Biochemist: A tryptophan on one of the target's strands catches my eye, with a second in a nearby loop. The target is a nuclear transport factor 2 family protein from Arthrobacter, and the binder is an 82-residue minibinder.

Target: MQALIEGDLATLAQLCDDRLVYTHSVGRRDSKESLLESLRSGTVRYHRMKHDLEEVLQVGDGAWISGRMCAEITSRGQRRQLDTLTTSVWIRPGCDWKLLAFHTTTRAD

Starting binder: SSEEKKESDKLELQARLYLAFLLMMADSYPKEGLTPKEKKKPKEYVKMRKKIREMLKSKAGEKNLEEMKKVIEDAKKLLESN

Modelled complex:
């Protein structure tokens, strides 16, 4: 079990650029390393997620995915229901796309 | 074709996004005291992540676009399930 969790986090690390900026809808930011640690420690737990794609825009080796994400999480012991607009930014420095930024904002409705 | 390559690139980006989401879900289930359904769900996540990774490694030319769409839809449904 622990080895599978470590393998999963290593895979997530490979999907992410070392310069990752992850912005949570509550106004808190994670780096790649702090995001991975929050998942490893269980400080943030994602219980379920509904994602609706809105647009994929690609310009050269840069891309943006916009969407809506509804999620149920536990963060620092507090159960939360999220309803957010999201933007992820991707870069292809070699042959593989890597996540450079993930940004969420709570929907106004 | 150029249009198929663009569609394939967009599907690859979507697949990578859903793979990232699935990997974030990996720590959502306690390892002990699970019901049979709850024990099955971590295995489903591992299986889906492996399927996406293999799809991304292969040269998924234009003929595989429908398979990519199916895998993405399956991943989306898995993320929504309890």

How do they meet?

Structural biologist: All structures and outcomes here are computed predictions, with no assay behind them. Those tryptophans are the target's W90 and W97. The binder's first helix runs past them, along strands bearing H51 and Y46, to a helical patch around D8. Its third helix reaches the target's M49 to D52. This starting binder is the current lead.

Biochemist: What happens with K10->L, R16->F and K31->F?

Structural biologist: The modelled interaction gets much weaker. Binder R16 lay against both target tryptophans and formed a salt bridge with D96. Phenylalanine keeps the tryptophan contacts but cannot pair with the acid, a plausible cost. Meanwhile L10 shifts from target V56 to Q58, and F31 loses target M1.

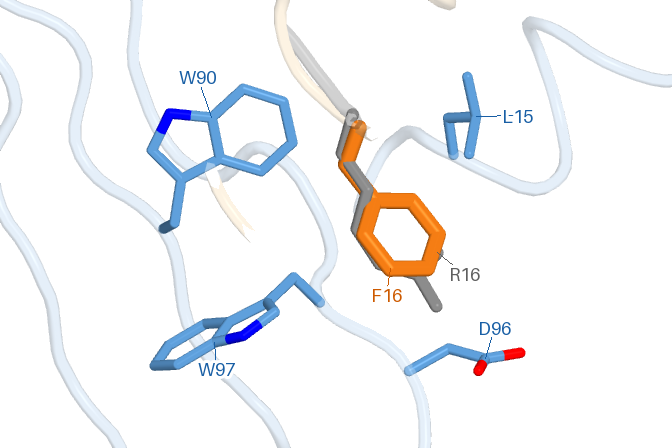
R16->F beside target L15, W90, D96 and W97, with the old side chain gray, the new one orange and target residues blue. In every panel, a dashed line is a polar contact in that particular model; the text follows the consensus of the predictions, so the two can differ.

Biochemist: And E12->N, L13->R and M24->V, all in the first helix?

Structural biologist: The predicted effect is strongly negative, and the binder's placement becomes too uncertain to read contacts. Binder L13 had nestled against target A63, W90 and W97, a greasy spot that may reject a charge. Valine also has less reach than M24, which touched target Y22, L39 and Y46.

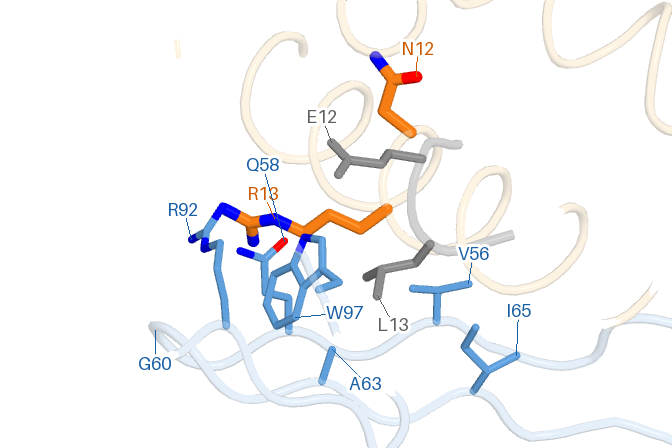
L13->R and E12->N, laid onto the earlier pose, near target A63, I65, R92 and W97.

Biochemist: How about D9->Y, L23->G and E80->S?

Structural biologist: That design is predicted to be highly deleterious. Y9 gains target V56, Q58 and W97, but G23 gives up leucine's contacts with target D8, T11 and L12, and glycine tends to destabilize helices. S80 keeps the backbone hydrogen bond to target M49 while losing neighbouring K50.

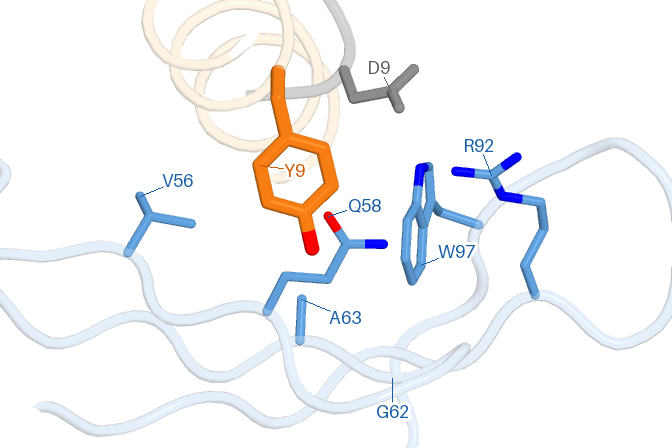
D9->Y near target V56, Q58 and W97.

Biochemist: What comes of Y18->H, R53->L and E80->Y?

Structural biologist: A large negative effect is predicted, with no reliable pose. Binder Y18 had hydrogen-bonded to both the backbone and side chain of target H51, which the shorter histidine may not manage. But E80 also met the target, at M49 and K50, and R53 grazed T11, so the cause stays open.

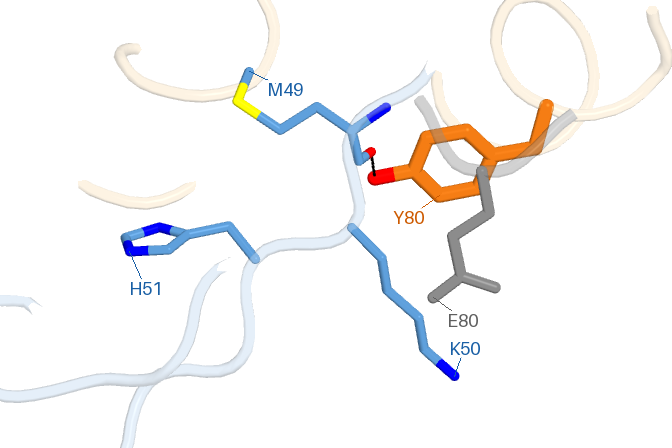
E80->Y near target M49, K50 and H51.

Biochemist: Suppose we take Q14->N, L17->I and L23->F?

Structural biologist: The modelled interaction weakens sharply. Each new residue keeps its old partners: target L53 for N14, I65 and W90 for I17, and D8, T11 and L12 for F23. I17 even adds H51. However, binder Y18 and E80 each lose a hydrogen bond, so the altered shapes may disturb the fit elsewhere.

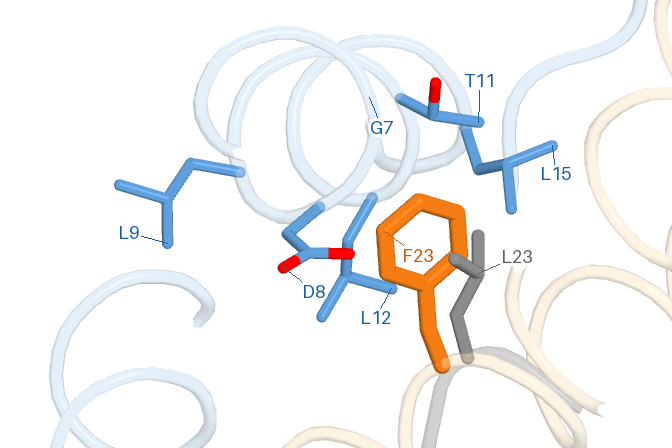
L23->F beside target D8, T11 and L12.

Biochemist: What about E12->R, D27->P and Y29->F?

Structural biologist: These are predicted to be deleterious. R12 removes an acid from near target D96 but loses W97. P27 gains target Y46 and H47, while F29 only brushes R45. Proline may distort the helix end, which would fit binder M24 and M25 losing target Y22 and H47, respectively.

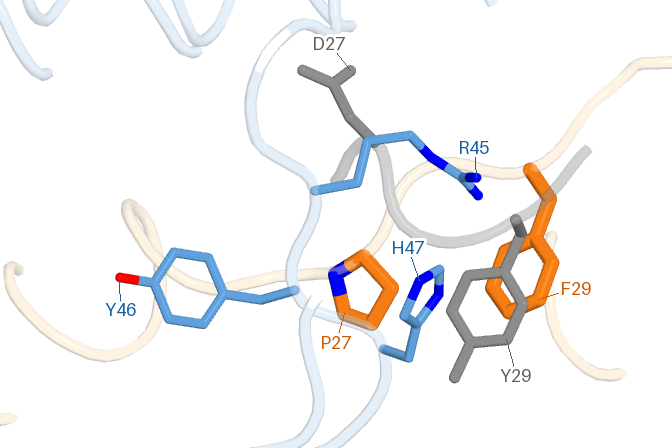
D27->P and Y29->F near target R45, Y46 and H47, with the old binder laid onto the new pose.

Biochemist: Where do D9->P, R16->Q and K76->Y leave us?

Structural biologist: With a far weaker modelled interaction and a different pose. The salt bridges from binder R16 to target D96 and from K76 to target D52 both disappear; Q16 now meets L53, and Y76 meets H51. P9 sits clear of the target and may also disrupt the first helix.

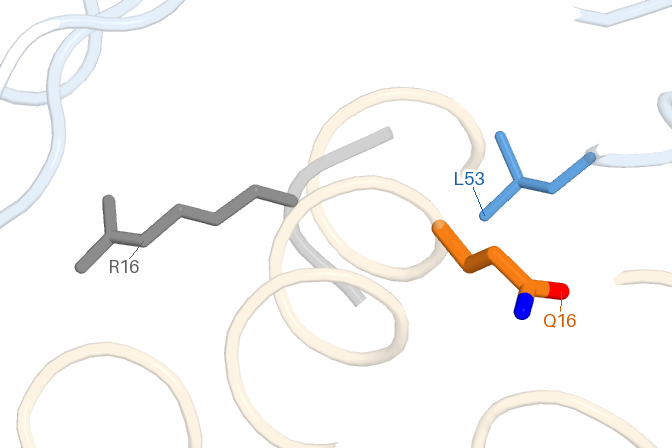
R16->Q near target L53, with the old binder laid onto the new pose.

Biochemist: And D9->N, L23->I and R49->I?

Structural biologist: The modelled interaction gets stronger, and this design becomes the current lead. I23 keeps leucine's contacts with target D8, T11 and L12, and N9 remains marginal, near Q58. In the second helix, I49 gives up the salt bridge to target D8, so that pairing appears dispensable. Binder L17 gains target H51 and D27 gains L9, but the contacts don't single out a cause.

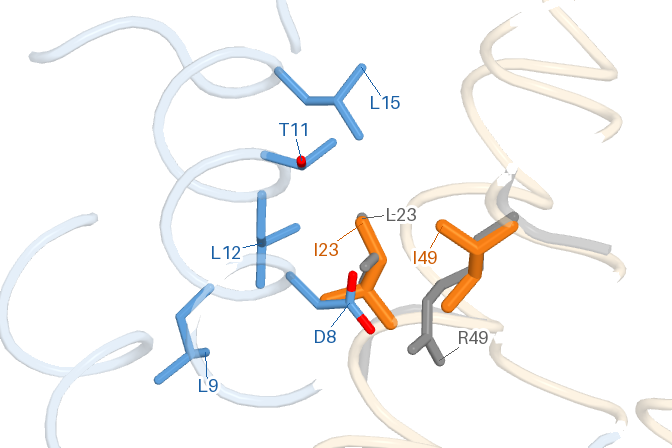
L23->I and R49->I near target D8, T11 and L12.

Biochemist: On that background, what do L17->Q, A20->F and K50->R do?

Structural biologist: They are predicted to be neutral, so the current lead stays. Where alanine hardly reached, F20 fills a hydrophobic space lined by target L12, L15, Y22 and L99. Q17 keeps target W90 and hydrogen-bonds to S88, but loses H51, I65 and F102. R50 rests against target L4. Gains and losses may cancel.

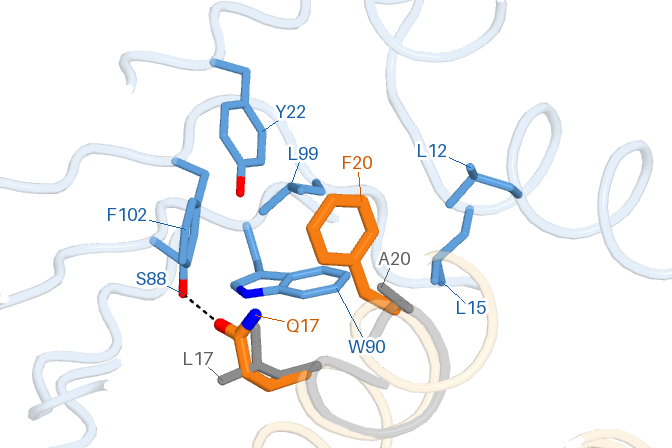
L17->Q and A20->F among target L12, L15, Y22, S88, W90 and L99.

Biochemist: How do L17->F, A26->V and D27->M fare?

Structural biologist: The predicted effect is negative. F17 trades target I65 for M49, while binder F21 and M25 lose target H51 and M49, respectively, suggesting that the ring crowds its neighbours. V26 remains peripheral. M27 touches target L9 and L39 but loses aspartate's hydrogen bond to the L9 backbone.

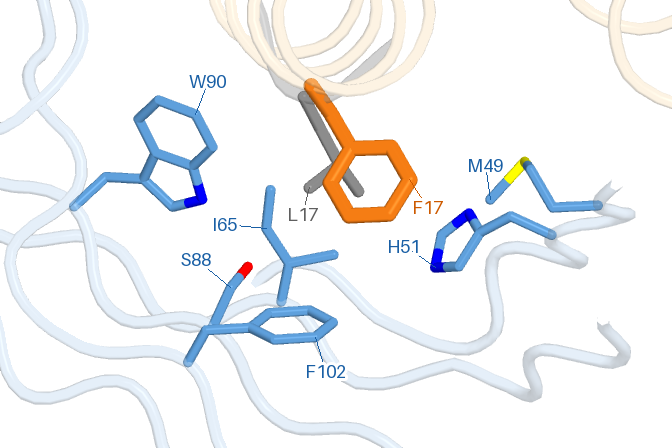
L17->F among target M49, H51, I65, W90 and F102.

Biochemist: What of K31->E, K39->L and L79->V?

Structural biologist: The modelled interaction gets weaker. Loop residue E31 moves from target I5 to L4, and L39 in the binder's second helix loses a faint contact with target M1. V79 preserves both the contact and the backbone bond with target M49. New hydrogen bonds even appear elsewhere, so the contacts explain this poorly.

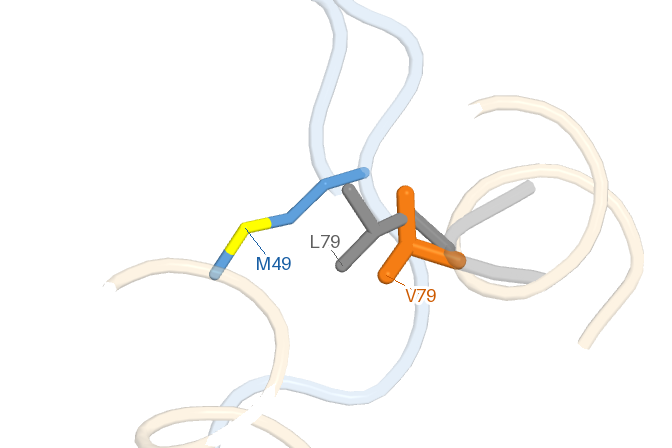
L79->V beside target M49.

Biochemist: And D27->V, P42->F and R53->K?

Structural biologist: That combination is predicted to be beneficial, and it becomes the current lead. Binder D27 sat close to target D8, acid against acid. Valine removes that repulsion and lies against target I5, L9 and L39. In the second helix, F42 covers target M1 and L4, where proline scarcely reached, and K53 hydrogen-bonds to target T11. Any of the three could contribute.

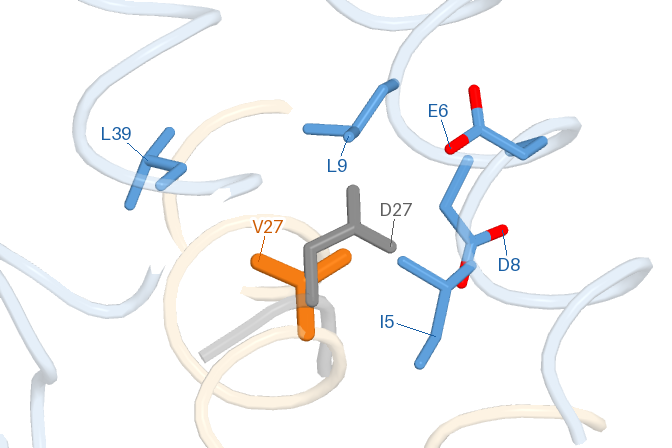
D27->V among target I5, D8, L9 and L39.

Biochemist: From there, what about K6->R, L13->I and K50->E?

Structural biologist: The modelled interaction is essentially unchanged, and the current lead stands. I13 keeps both target tryptophans and swaps A63 for I65, so another aliphatic side chain seems acceptable. Binder positions 6 and 50 have little or no contact either way.

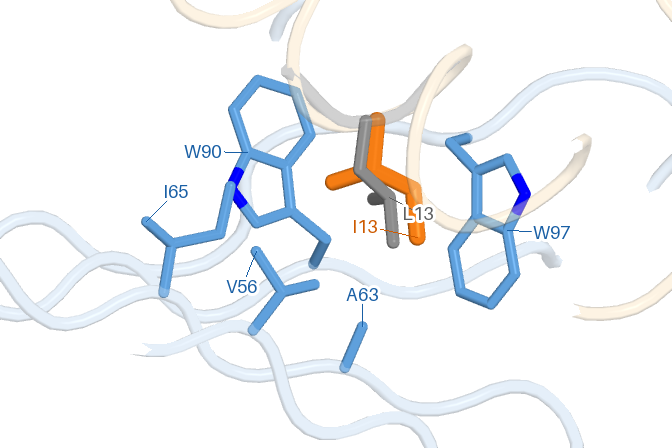
L13->I among target A63, I65, W90 and W97.

Biochemist: What follows from K6->R, F21->E and K59->R?

Structural biologist: The predicted effect is neutral. Binder F21 touched target M49, H51, M69 and F102. Glutamate keeps the first two and hydrogen-bonds to H51, perhaps compensating as binder Y18 loses its side-chain bond to that histidine. Neither new arginine engages the target.

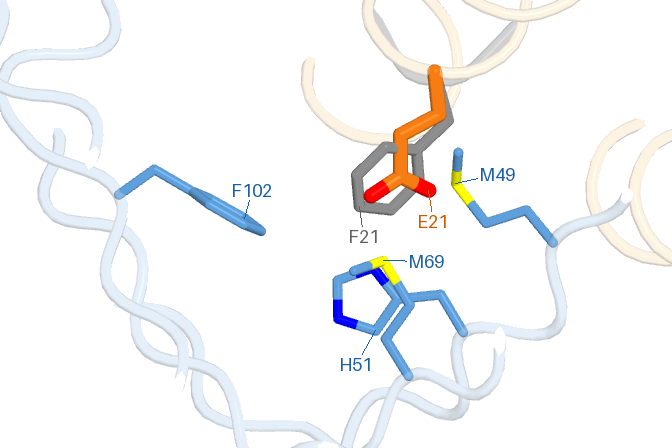
F21->E near target M49, H51, M69 and F102.

Biochemist: And F21->E with M25->A and Y29->L?

Structural biologist: This too is predicted to be neutral, so neither design with E21 is carried forward. E21 again bonds to target H51. A25 gives up most of methionine's contact along target Y46 to M49, suggesting that this bulk is not essential here. L29 only skims target R45.

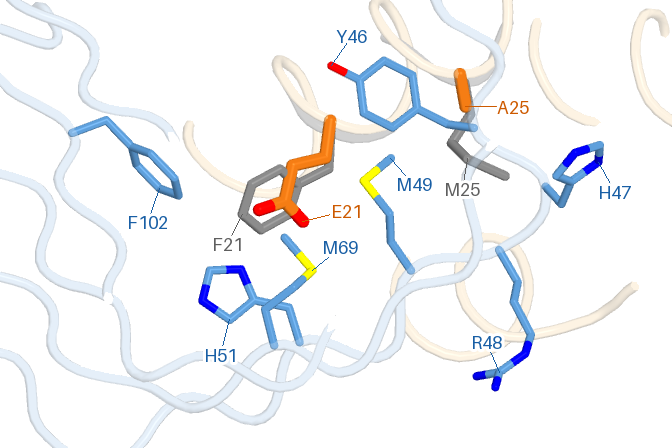
F21->E and M25->A near target Y46, H47, R48, M49 and H51.

Biochemist: How does a design with L13->Y, L79->A and E80->I do?

Structural biologist: Its modelled interaction is much weaker, and the pose changes. Y13 leaves target A63 and W90 and hydrogen-bonds to R92, though it still touches W97. A79 and I80 move from target M49 and K50 to L53. Tyrosine may be too large for leucine's niche, but the third-helix replacements could also drive the shift.

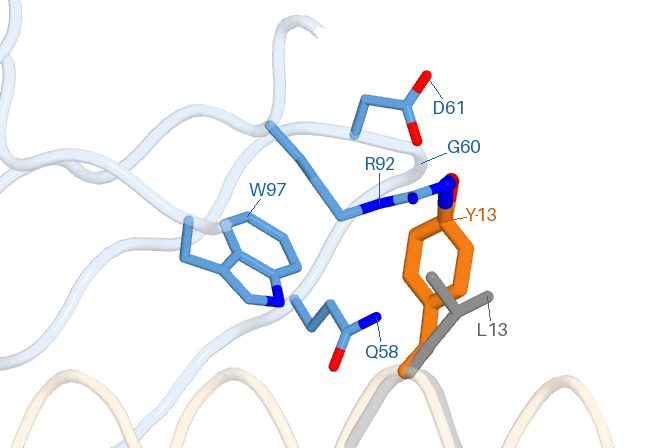
L13->Y near target R92 and W97, with the old binder laid onto the new pose.

Biochemist: What about N9->S, M24->F and K53->R?

Structural biologist: The predicted effect is negative, again with an altered pose. F24 leaves target Y46 for L12, L15, W90, L99 and F102, possibly pulling the helix out of position. R53 loses lysine's hydrogen bond to target T11, and S9 makes no lasting contact.

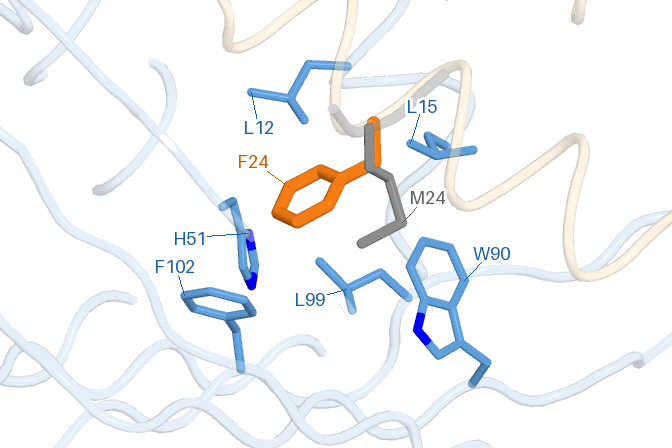
M24->F among target L12, L15, W90, L99 and F102, with the old binder laid onto the new pose.

Biochemist: Which design comes out best overall?

Structural biologist: The one carrying D9->N, L23->I, R49->I, D27->V, P42->F and R53->K. Its predicted interaction is far stronger than the starting binder's, and its interface is modelled with confidence.

Final binder: SSEEKKESNKLELQARLYLAFLIMMAVSYPKEGLTPKEKKKFKEYVKMIKKIKEMLKSKAGEKNLEEMKKVIEDAKKLLESN

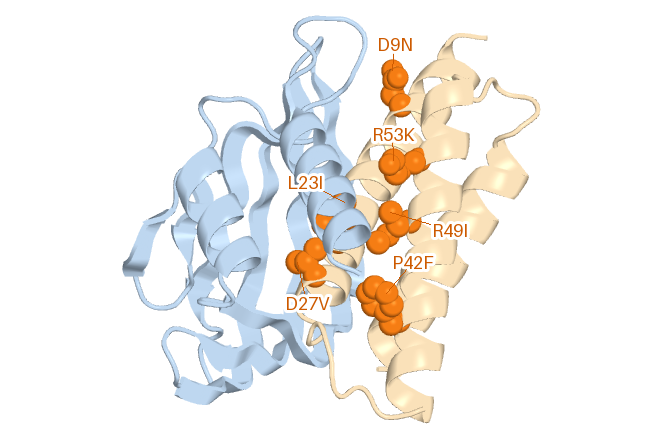
The final complex, with the target pale blue, the binder pale orange and side chains that differ from the start as orange spheres.

Biochemist: So what does this target want from a binder?

Structural biologist: Replacements came in groups, so individual preferences are inferences. The predictions favor a first helix with leucine or isoleucine at 13 and leucine at 17 around target W90, arginine at 16 pairing with target D96, and a hydrogen-bond partner for target H51, such as Y18. Position 21 tolerates phenylalanine or glutamate.

On the target's helical patch, they favor isoleucine at binder position 23, valine at 27, phenylalanine at 42 over M1 and L4, and lysine at 53 beside T11. They also favor keeping binder K76 and E80 by target D52 and K50.

They disfavor proline or glycine in the first helix, arginine at 13, losing the charge at 16, and aromatic rings at 13, 17, 23 or 24, even where a ring gains new contacts.